# Mutating a nanobody against a bacterial DUF2442 domain-containing protein

The target is a DUF2442 domain-containing protein from bacteria.

Target sequence: MYYEIVEAKYLKNYLVEVKFQDGKSGIVNLEEYKNKGGVFSKFNDPGFFKNVKLNKEFGVLTWDGEIDIAPETIYSLAIGEPLPDWMQKDVGNEVA

Starting nanobody, numbered sequentially along the chain: EVQLVESGGRLVRTGGSLRLSCAASGSISGILVVGWFRQAPGKEREVVALIDIGGGIASHADFVKGRFTISRDNAKNTVYLQMNSLKPEDTAVYYCAAKEVFEPFGYWGQGTQVTVSS

Structure prediction before any mutation:
Amino acid sequence: MYYEIVEAKYLKNYLVEVKFQDGKSGIVNLEEYKNKGGVFSKFNDPGFFKNVKLNKEFGVLTWDGEIDIAPETIYSLAIGEPLPDWMQKDVGNEVA
Amino acid sequence: EVQLVESGGRLVRTGGSLRLSCAASGSISGILVVGWFRQAPGKEREVVALIDIGGGIASHADFVKGRFTISRDNAKNTVYLQMNSLKPEDTAVYYCAAKEVFEPFGYWGQGTQVTVSS
């Protein structure tokens, strides 16, 4: 899938540098996730957030094997494109 | 091969505003991220703001949020730092820096001095 992440590196603060299956690269700012509650409250610990890894099997960012973020969401945030309408139900439920 | 030239640093009063510019030239097609860093005397250099050139995603350090805004004009190959509500603790040399994908920040300007008087 074009939005699968093939390479990732922690940059600074809540920024992660990513490269996607389609060859595009960008940075994603995940700072808002620290305020989403639940498992994402762990992002308020900068040491936890900076330990982000790439799960190469699924092409997703993961933290401690406990937190994943949908690669489509990362693609939208990093590339600056809005999510397709069919995907917005998951993000809208969490954001709204 | 990448050259970065900062401009716009000067003396301003507390509460004032200033815009810094970073003009990029040379082999810039591989640049992913441009950032503003600052270094005050006796302190370590610190990131102020970052922007990716392609998507325009920005991040600002907490100590400047609401006061400073990084932006880009890709047609002019220029990145800006709009600095509002300046404080004496913002006094520093401000550096523009750039990085390629998955490389460290390897391209640095000479710096521009910003001095905020009481």

Every structure and every effect on binding described here is a computational prediction rather than a measurement.

## Step 1: A58S

Ala58, in the binder's CDR2 loop, hydrogen-bonds through its backbone to target Asn29. Here A58S, which adds a hydroxyl, is examined. Predicted binding is essentially unaffected.

Ser58 makes the same hydrogen bond, probably because a main-chain contact is indifferent to so small a side-chain change. The starting design remains the parent sequence, the best so far and the basis for the next variant.

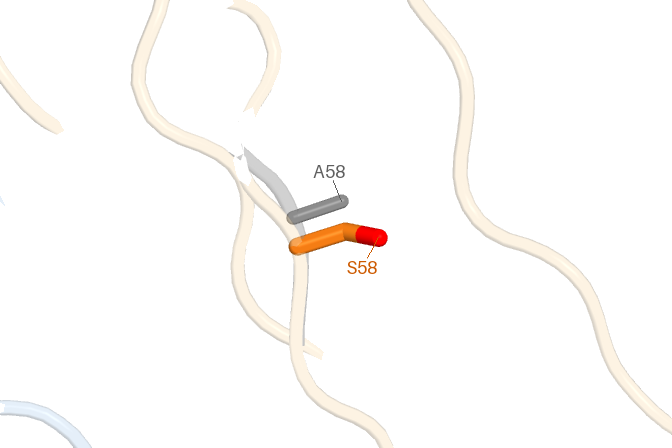
Close-up of A58S, with the old side chain gray and the new one orange; target residues, blue in close-ups, are too distant to be drawn here. Here and below, any dashes link polar atoms that lie close in one sampled model; the discussion ignores those that don't recur across predictions.

## Step 2: F102H

The binder's Phe102, in CDR3, lies against target Glu7, Ala8, Lys9, Glu17, Val18 and Lys19, and makes a backbone hydrogen bond to Glu17. F102H appears to impair predicted binding.

The variant cannot be placed reliably on the target. Histidine is smaller and more polar, so it may cover the hydrocarbon parts of these strand residues less well. Phe102 stays.

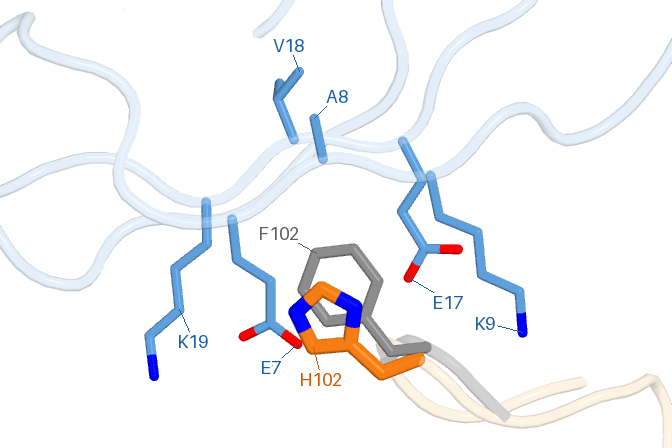
F102H, overlaid on the parent's pose, with target Glu7, Ala8, Lys9, Glu17, Val18 and Lys19.

## Step 3: A58L

The A58L variant is built from the parent sequence, putting a bulky side chain where the binder's backbone bonds to target Asn29. It is predicted to be the weaker binder.

No dependable binding geometry emerges. Since serine is tolerated here, size is the likely problem: leucine may crowd a spot where the backbone needs to approach closely. Ala58 is kept.

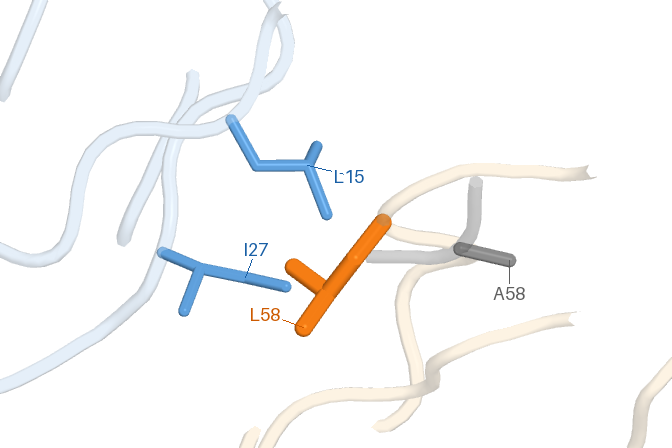
A58L, overlaid on the parent's pose, with target Leu15 and Ile27.

## Step 4: V101M

Val101 in the binder's CDR3 rests against target Ser25. When V101M is introduced, the modelled complex is about as tight as before.

The methionine's contacts are uncertain, because the variant has no well-defined placement. A longer, flexible hydrophobic side chain seems acceptable but brings no evident benefit, and the parent sequence is unchanged.

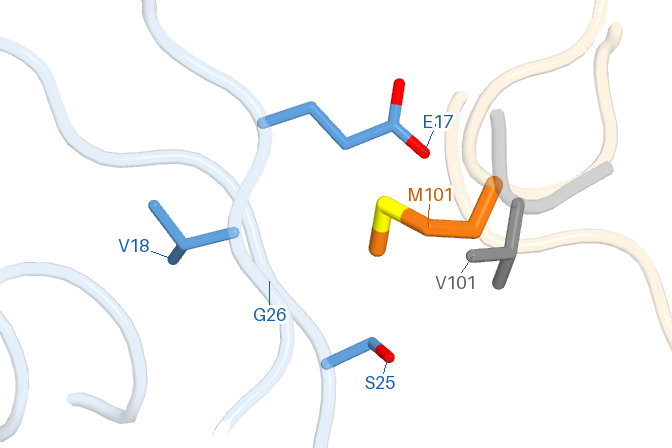
V101M, overlaid on the parent's pose, with target Glu17, Val18, Ser25 and Gly26.

## Step 5: F102D

Here F102D is examined, replacing the binder ring that spans the target strands around Lys9 and Glu17 with a short acid. Predicted binding is diminished.

How this variant docks is unresolved. Aspartate offers little nonpolar surface and would bring negative charge near target Glu7 and Glu17, costs that the neighboring lysines apparently do not offset. The mutation is dropped.

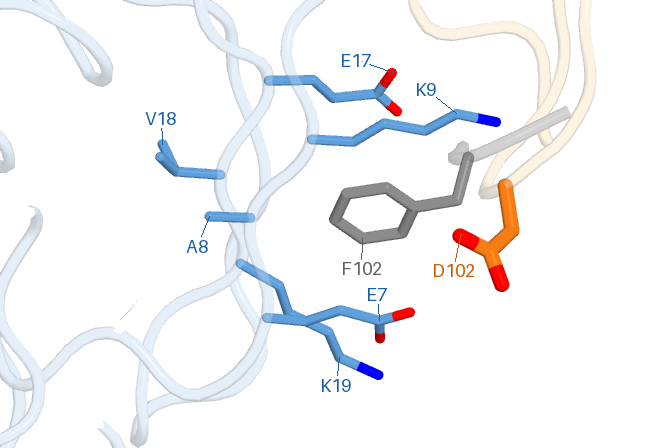
F102D, overlaid on the parent's pose, with target Glu7, Ala8, Lys9, Glu17, Val18 and Lys19.

## Step 6: L32Y, G55F and I57L

The binder's Leu32, in CDR1, touches target Glu17. In CDR2, Gly55 grazes target Ala78, and Ile57 lies against target Ile27 and Asn29. Together, L32Y, G55F and I57L appear to impair computed binding.

The new contacts cannot be read with confidence. The added aromatic rings may be too bulky, or CDR2 may need glycine's flexibility, but no single mutation can be blamed. None is kept.

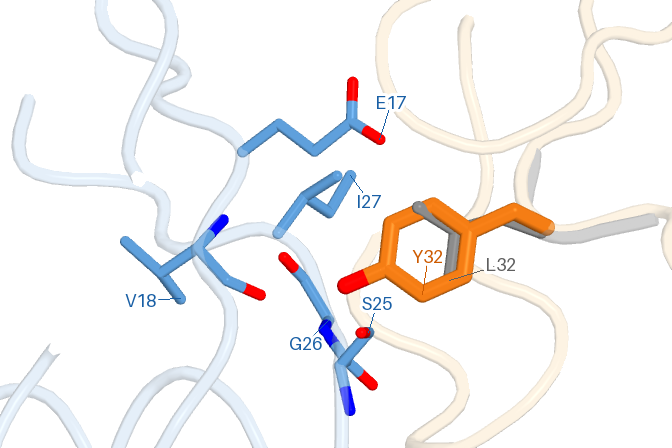
L32Y, overlaid on the parent's pose, with target Glu17, Val18, Ser25, Gly26 and Ile27.

## Step 7: L32R

The L32R variant is built from the parent sequence, exchanging the leucine beside target Glu17 for a long, positively charged side chain. It is predicted to be the stronger binder.

Arg32 hydrogen-bonds to the backbone of target Ser25; no salt bridge to Glu17 appears. Elsewhere, binder Val101 shifts from target Ser25 to Glu17, and binder Ile57 loses touch with target Ile27. The gain plausibly comes from arginine reaching an exposed backbone group that leucine cannot bond to. L32R joins the parent sequence.

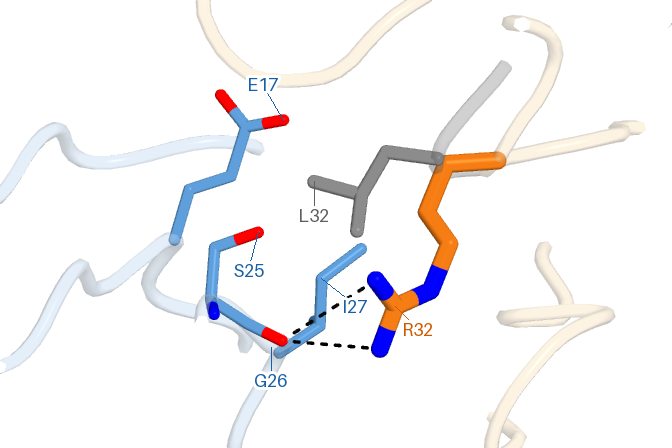
L32R with target Glu17, Ser25, Gly26 and Ile27.

## Step 8: V101I

The binder's Val101 now leans on target Glu17. When V101I is introduced, lengthening one branch by a carbon, the predicted complex is much tighter.

Ile101 keeps the Glu17 contact and also reaches target Ser25, Gly26 and Ile27. It probably fills space between the target strands that valine leaves open. Methionine gave no such gain, which suggests that shape matters along with size, although it was tried before Arg32 was present. V101I is carried forward.

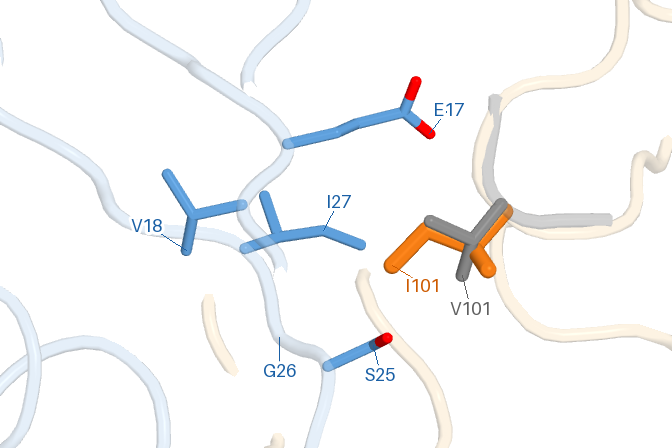
V101I with target Glu17, Val18, Ser25, Gly26 and Ile27.

## Step 9: D52L, K99E and I101Q

Here D52L, K99E and I101Q are examined together. The binder's Asp52, in CDR2, touches target Ile27. In CDR3, Lys99 contacts target Leu11 and forms a salt bridge with Glu17, while Ile101 covers target Glu17 and Ser25 through Ile27. Predicted binding is greatly diminished.

No trustworthy arrangement is found. K99E would turn attraction to Glu17 into repulsion, and I101Q makes a packing residue polar, but their effects cannot be separated from that of D52L. All are discarded.

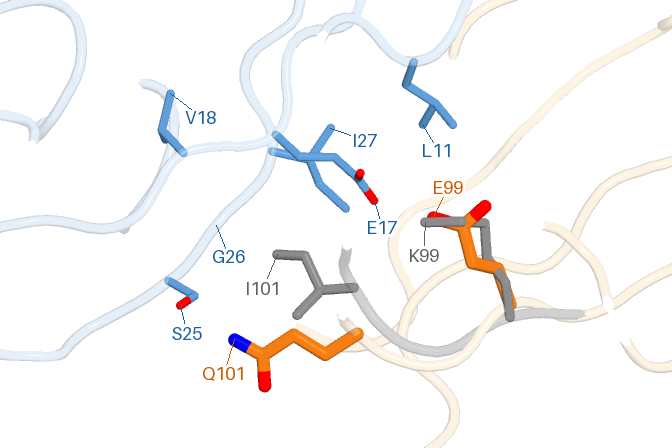
I101Q and K99E, overlaid on the parent's pose, with target Leu11, Glu17, Val18 and Ser25 through Ile27.

## Step 10: D52N

D52N removes the charge from the binder's aspartate beside target Ile27 while nearly preserving its shape. It appears to impair predicted binding severely.

The variant's position on the target is uncertain, and contact with an isoleucine does not explain a need for charge. The carboxylate may help organize the binder's own loops. Asp52 stays.

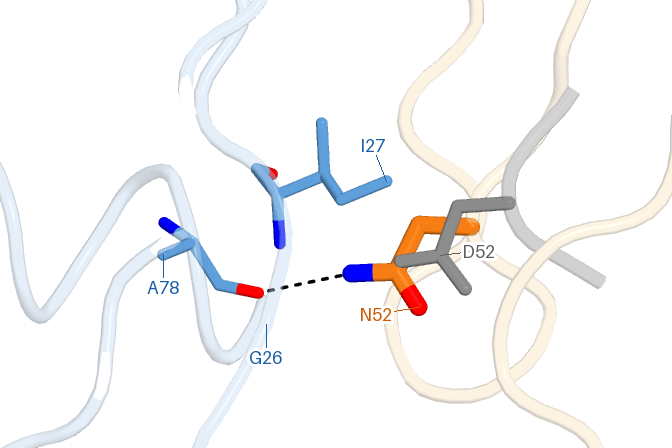
D52N with target Gly26, Ile27 and Ala78.

## Step 11: D52G

The D52G variant is built from the parent sequence, removing the side chain that meets target Ile27. It is predicted to be the weaker binder by far.

Gly52 only brushes Ile27, and binder Arg32 loses its hydrogen bond to the target's Ser25 backbone. One reading, which also fits the asparagine result, is that Asp52's negative charge helps hold Arg32 in place. The mutation is not kept.

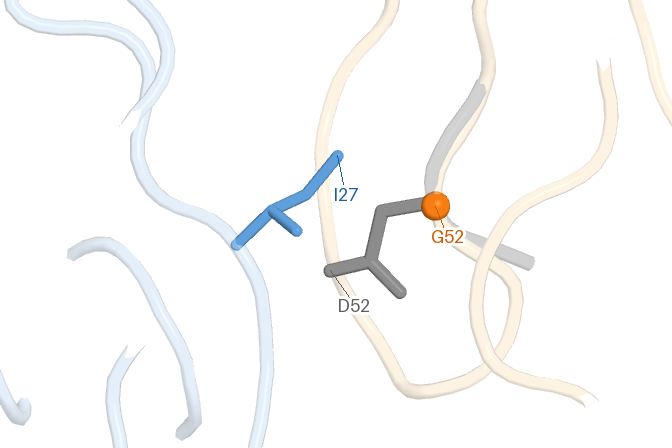
D52G with target Ile27, the old binder overlaid on the new pose.

## Step 12: F102Y

The binder's Phe102 still spans target Glu7 through Lys9 and Glu17 through Lys19, now with backbone hydrogen bonds to both Lys9 and Glu17. When F102Y is introduced, the modelled complex is much weaker.

Tyrosine's contacts cannot be assigned reliably. Its added hydroxyl may lack room, or may be buried without a partner. Like the histidine result, this suggests that an aromatic ring alone is not enough. Phe102 is retained.

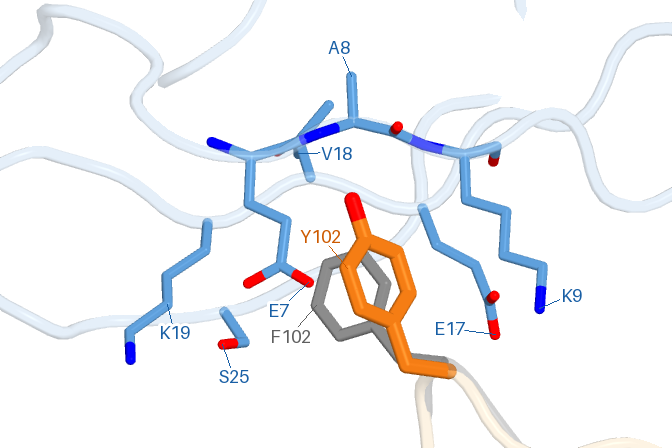
F102Y, overlaid on the parent's pose, with target Glu7 through Lys9, Glu17 through Lys19 and Ser25.

## Step 13: I101E

Here I101E is examined, placing an acid where the binder's isoleucine covers target Glu17, Ser25, Gly26 and Ile27. Computed binding is sharply diminished.

Glu101 hydrogen-bonds to target Ser25 but gives up the packing, and binder Ile57 loses contact with target Asn29. The new bond probably cannot repay the lost nonpolar contact, especially with the negative Glu17 nearby. The parent sequence keeps Ile101.

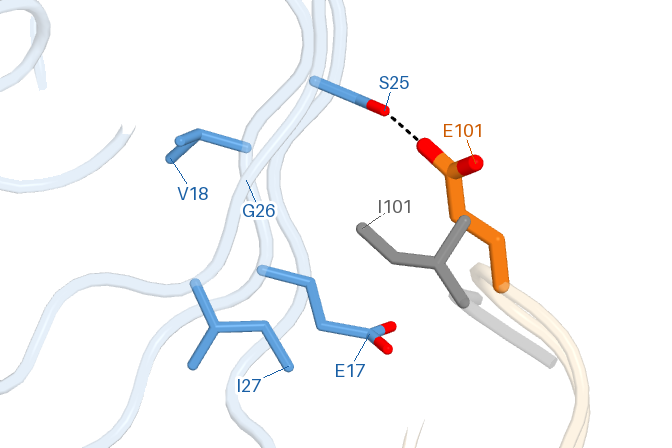
I101E with target Glu17, Val18, Ser25, Gly26 and Ile27.

## Step 14: R32N, S59W and I101L

The binder's Arg32 bonds to the target's Ser25 backbone, and its Ile101 covers target Glu17 and Ser25 through Ile27. Ser59, in CDR2, hydrogen-bonds to target Asn13 and touches Leu15. The combination of R32N, S59W and I101L appears to impair predicted binding.

Asn32 makes no lasting target contact. Trp59 lies against target Lys12, Asn13 and Leu15 without the hydrogen bond, and Leu101 reaches only Glu17 and Ser25. Binder Leu50 also loses target Leu15, while binder Ile57 and Ala58 both lose target Asn29. Asparagine may be too short, and tryptophan may lever CDR2 away, but neither effect is isolated. The parent sequence stands.

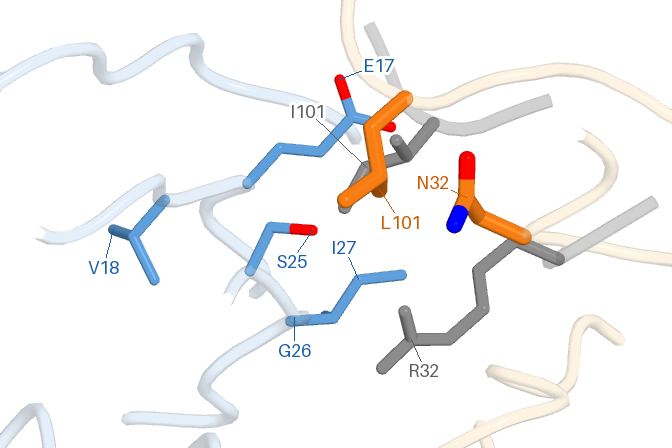
I101L and R32N with target Glu17, Val18, Ser25, Gly26 and Ile27.

## Step 15: L50E

The L50E variant is built from the parent sequence, whose Leu50, in CDR2, nestles against target Leu11, Lys12 and Leu15. It is expected to be a far weaker binder.

No convincing docked structure results. The target's leucines form a hydrophobic patch, where a carboxylate would probably shed water with little in return, even with Lys12 close by. Leu50 stays.

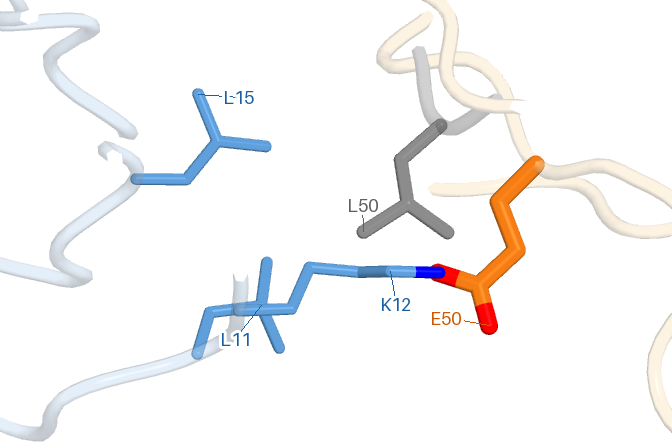
L50E with target Leu11, Lys12 and Leu15.

## Step 16: K99N, I101N and F102P

The binder's Lys99, Ile101 and Phe102 all contact target Glu17, supplying a salt bridge and packing across the surrounding strands. When K99N, I101N and F102P are introduced, the predicted complex is much weaker.

The variant has no reliable placement. It loses a positive charge and much hydrophobic surface, and proline both constrains the loop and lacks a backbone NH. Any of these could contribute, and none of the mutations is kept.

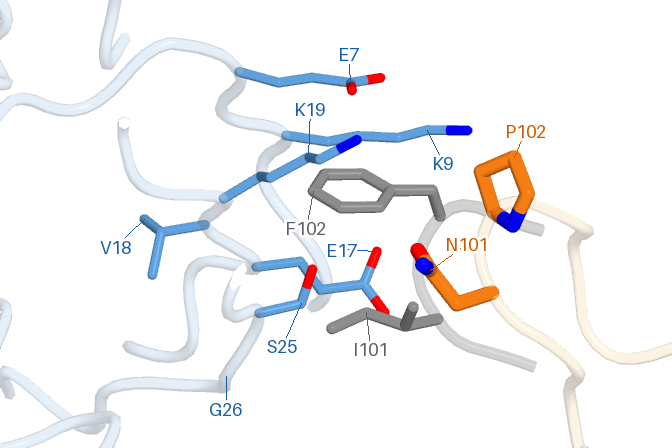
F102P and I101N, overlaid on the parent's pose, with target Glu7, Lys9, Glu17 through Lys19, Ser25 and Gly26.

## Step 17: I57V, I101L and P104E

Here I57V, I101L and P104E are examined. The binder's Ile57 touches target Asn29, its Ile101 covers target Glu17 and Ser25 through Ile27, and its Pro104, in CDR3, has no consistent target contact. Predicted binding is enhanced.

Val57 touches both Ile27 and Asn29, Leu101 keeps isoleucine's partners, and Glu104 forms a salt bridge with target Lys9. Binder Asp62 no longer sits near the like-charged target Glu31, though binder Lys99 loses contact with target Leu11. The salt bridge and added packing are plausible contributors, but the credit cannot be divided. All three mutations are carried forward.

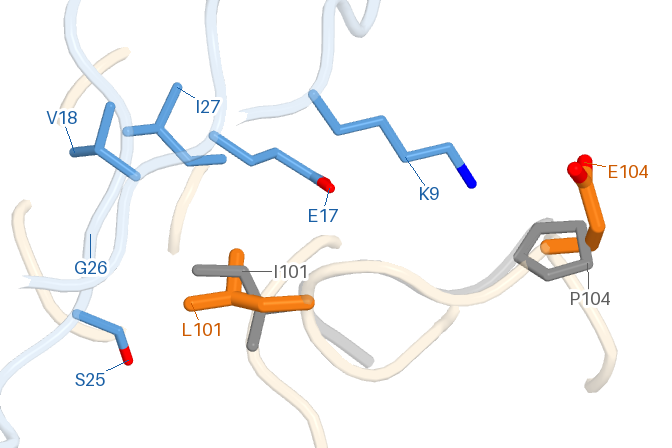
I101L and P104E with target Lys9, Glu17, Val18, Ser25, Gly26 and Ile27.

## What the predictions favor

The highest-ranked design carries L32R, I57V, V101L and P104E. Its predicted binding is far better than the starting nanobody's, and its interface is modelled with moderate confidence.

Final sequence: EVQLVESGGRLVRTGGSLRLSCAASGSISGIRVVGWFRQAPGKEREVVALIDIGGGVASHADFVKGRFTISRDNAKNTVYLQMNSLKPEDTAVYYCAAKELFEEFGYWGQGTQVTVSS

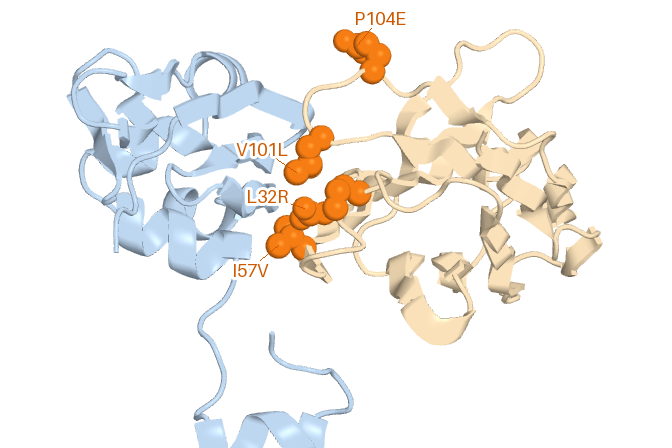
The whole final complex, with the target pale blue, the binder pale orange and side chains that differ from the start as orange spheres.

The predictions favor a binder that lays well-fitted hydrophobic side chains across the target's strands. Binder position 102 prefers phenylalanine over histidine, aspartate and even tyrosine. Position 101 suits isoleucine, or leucine in the final combination, reaching from target Glu17 to Ile27. Position 50 favors leucine against target Leu11 and Leu15.

Around this core, the predictions favor arginine at binder position 32, bonding to the target's Ser25 backbone, aspartate at 52 and a small residue at 58. The best design also pairs binder Lys99 with target Glu17, Glu104 with target Lys9, Ser59 with target Asn13, and Val57 with target Ile27 and Asn29, although these positions were changed only in combinations.

The changes to avoid in the binder are acids at 50, 101 or 102, polar rings at 102, bulk at 58 and loss of the aspartate at 52.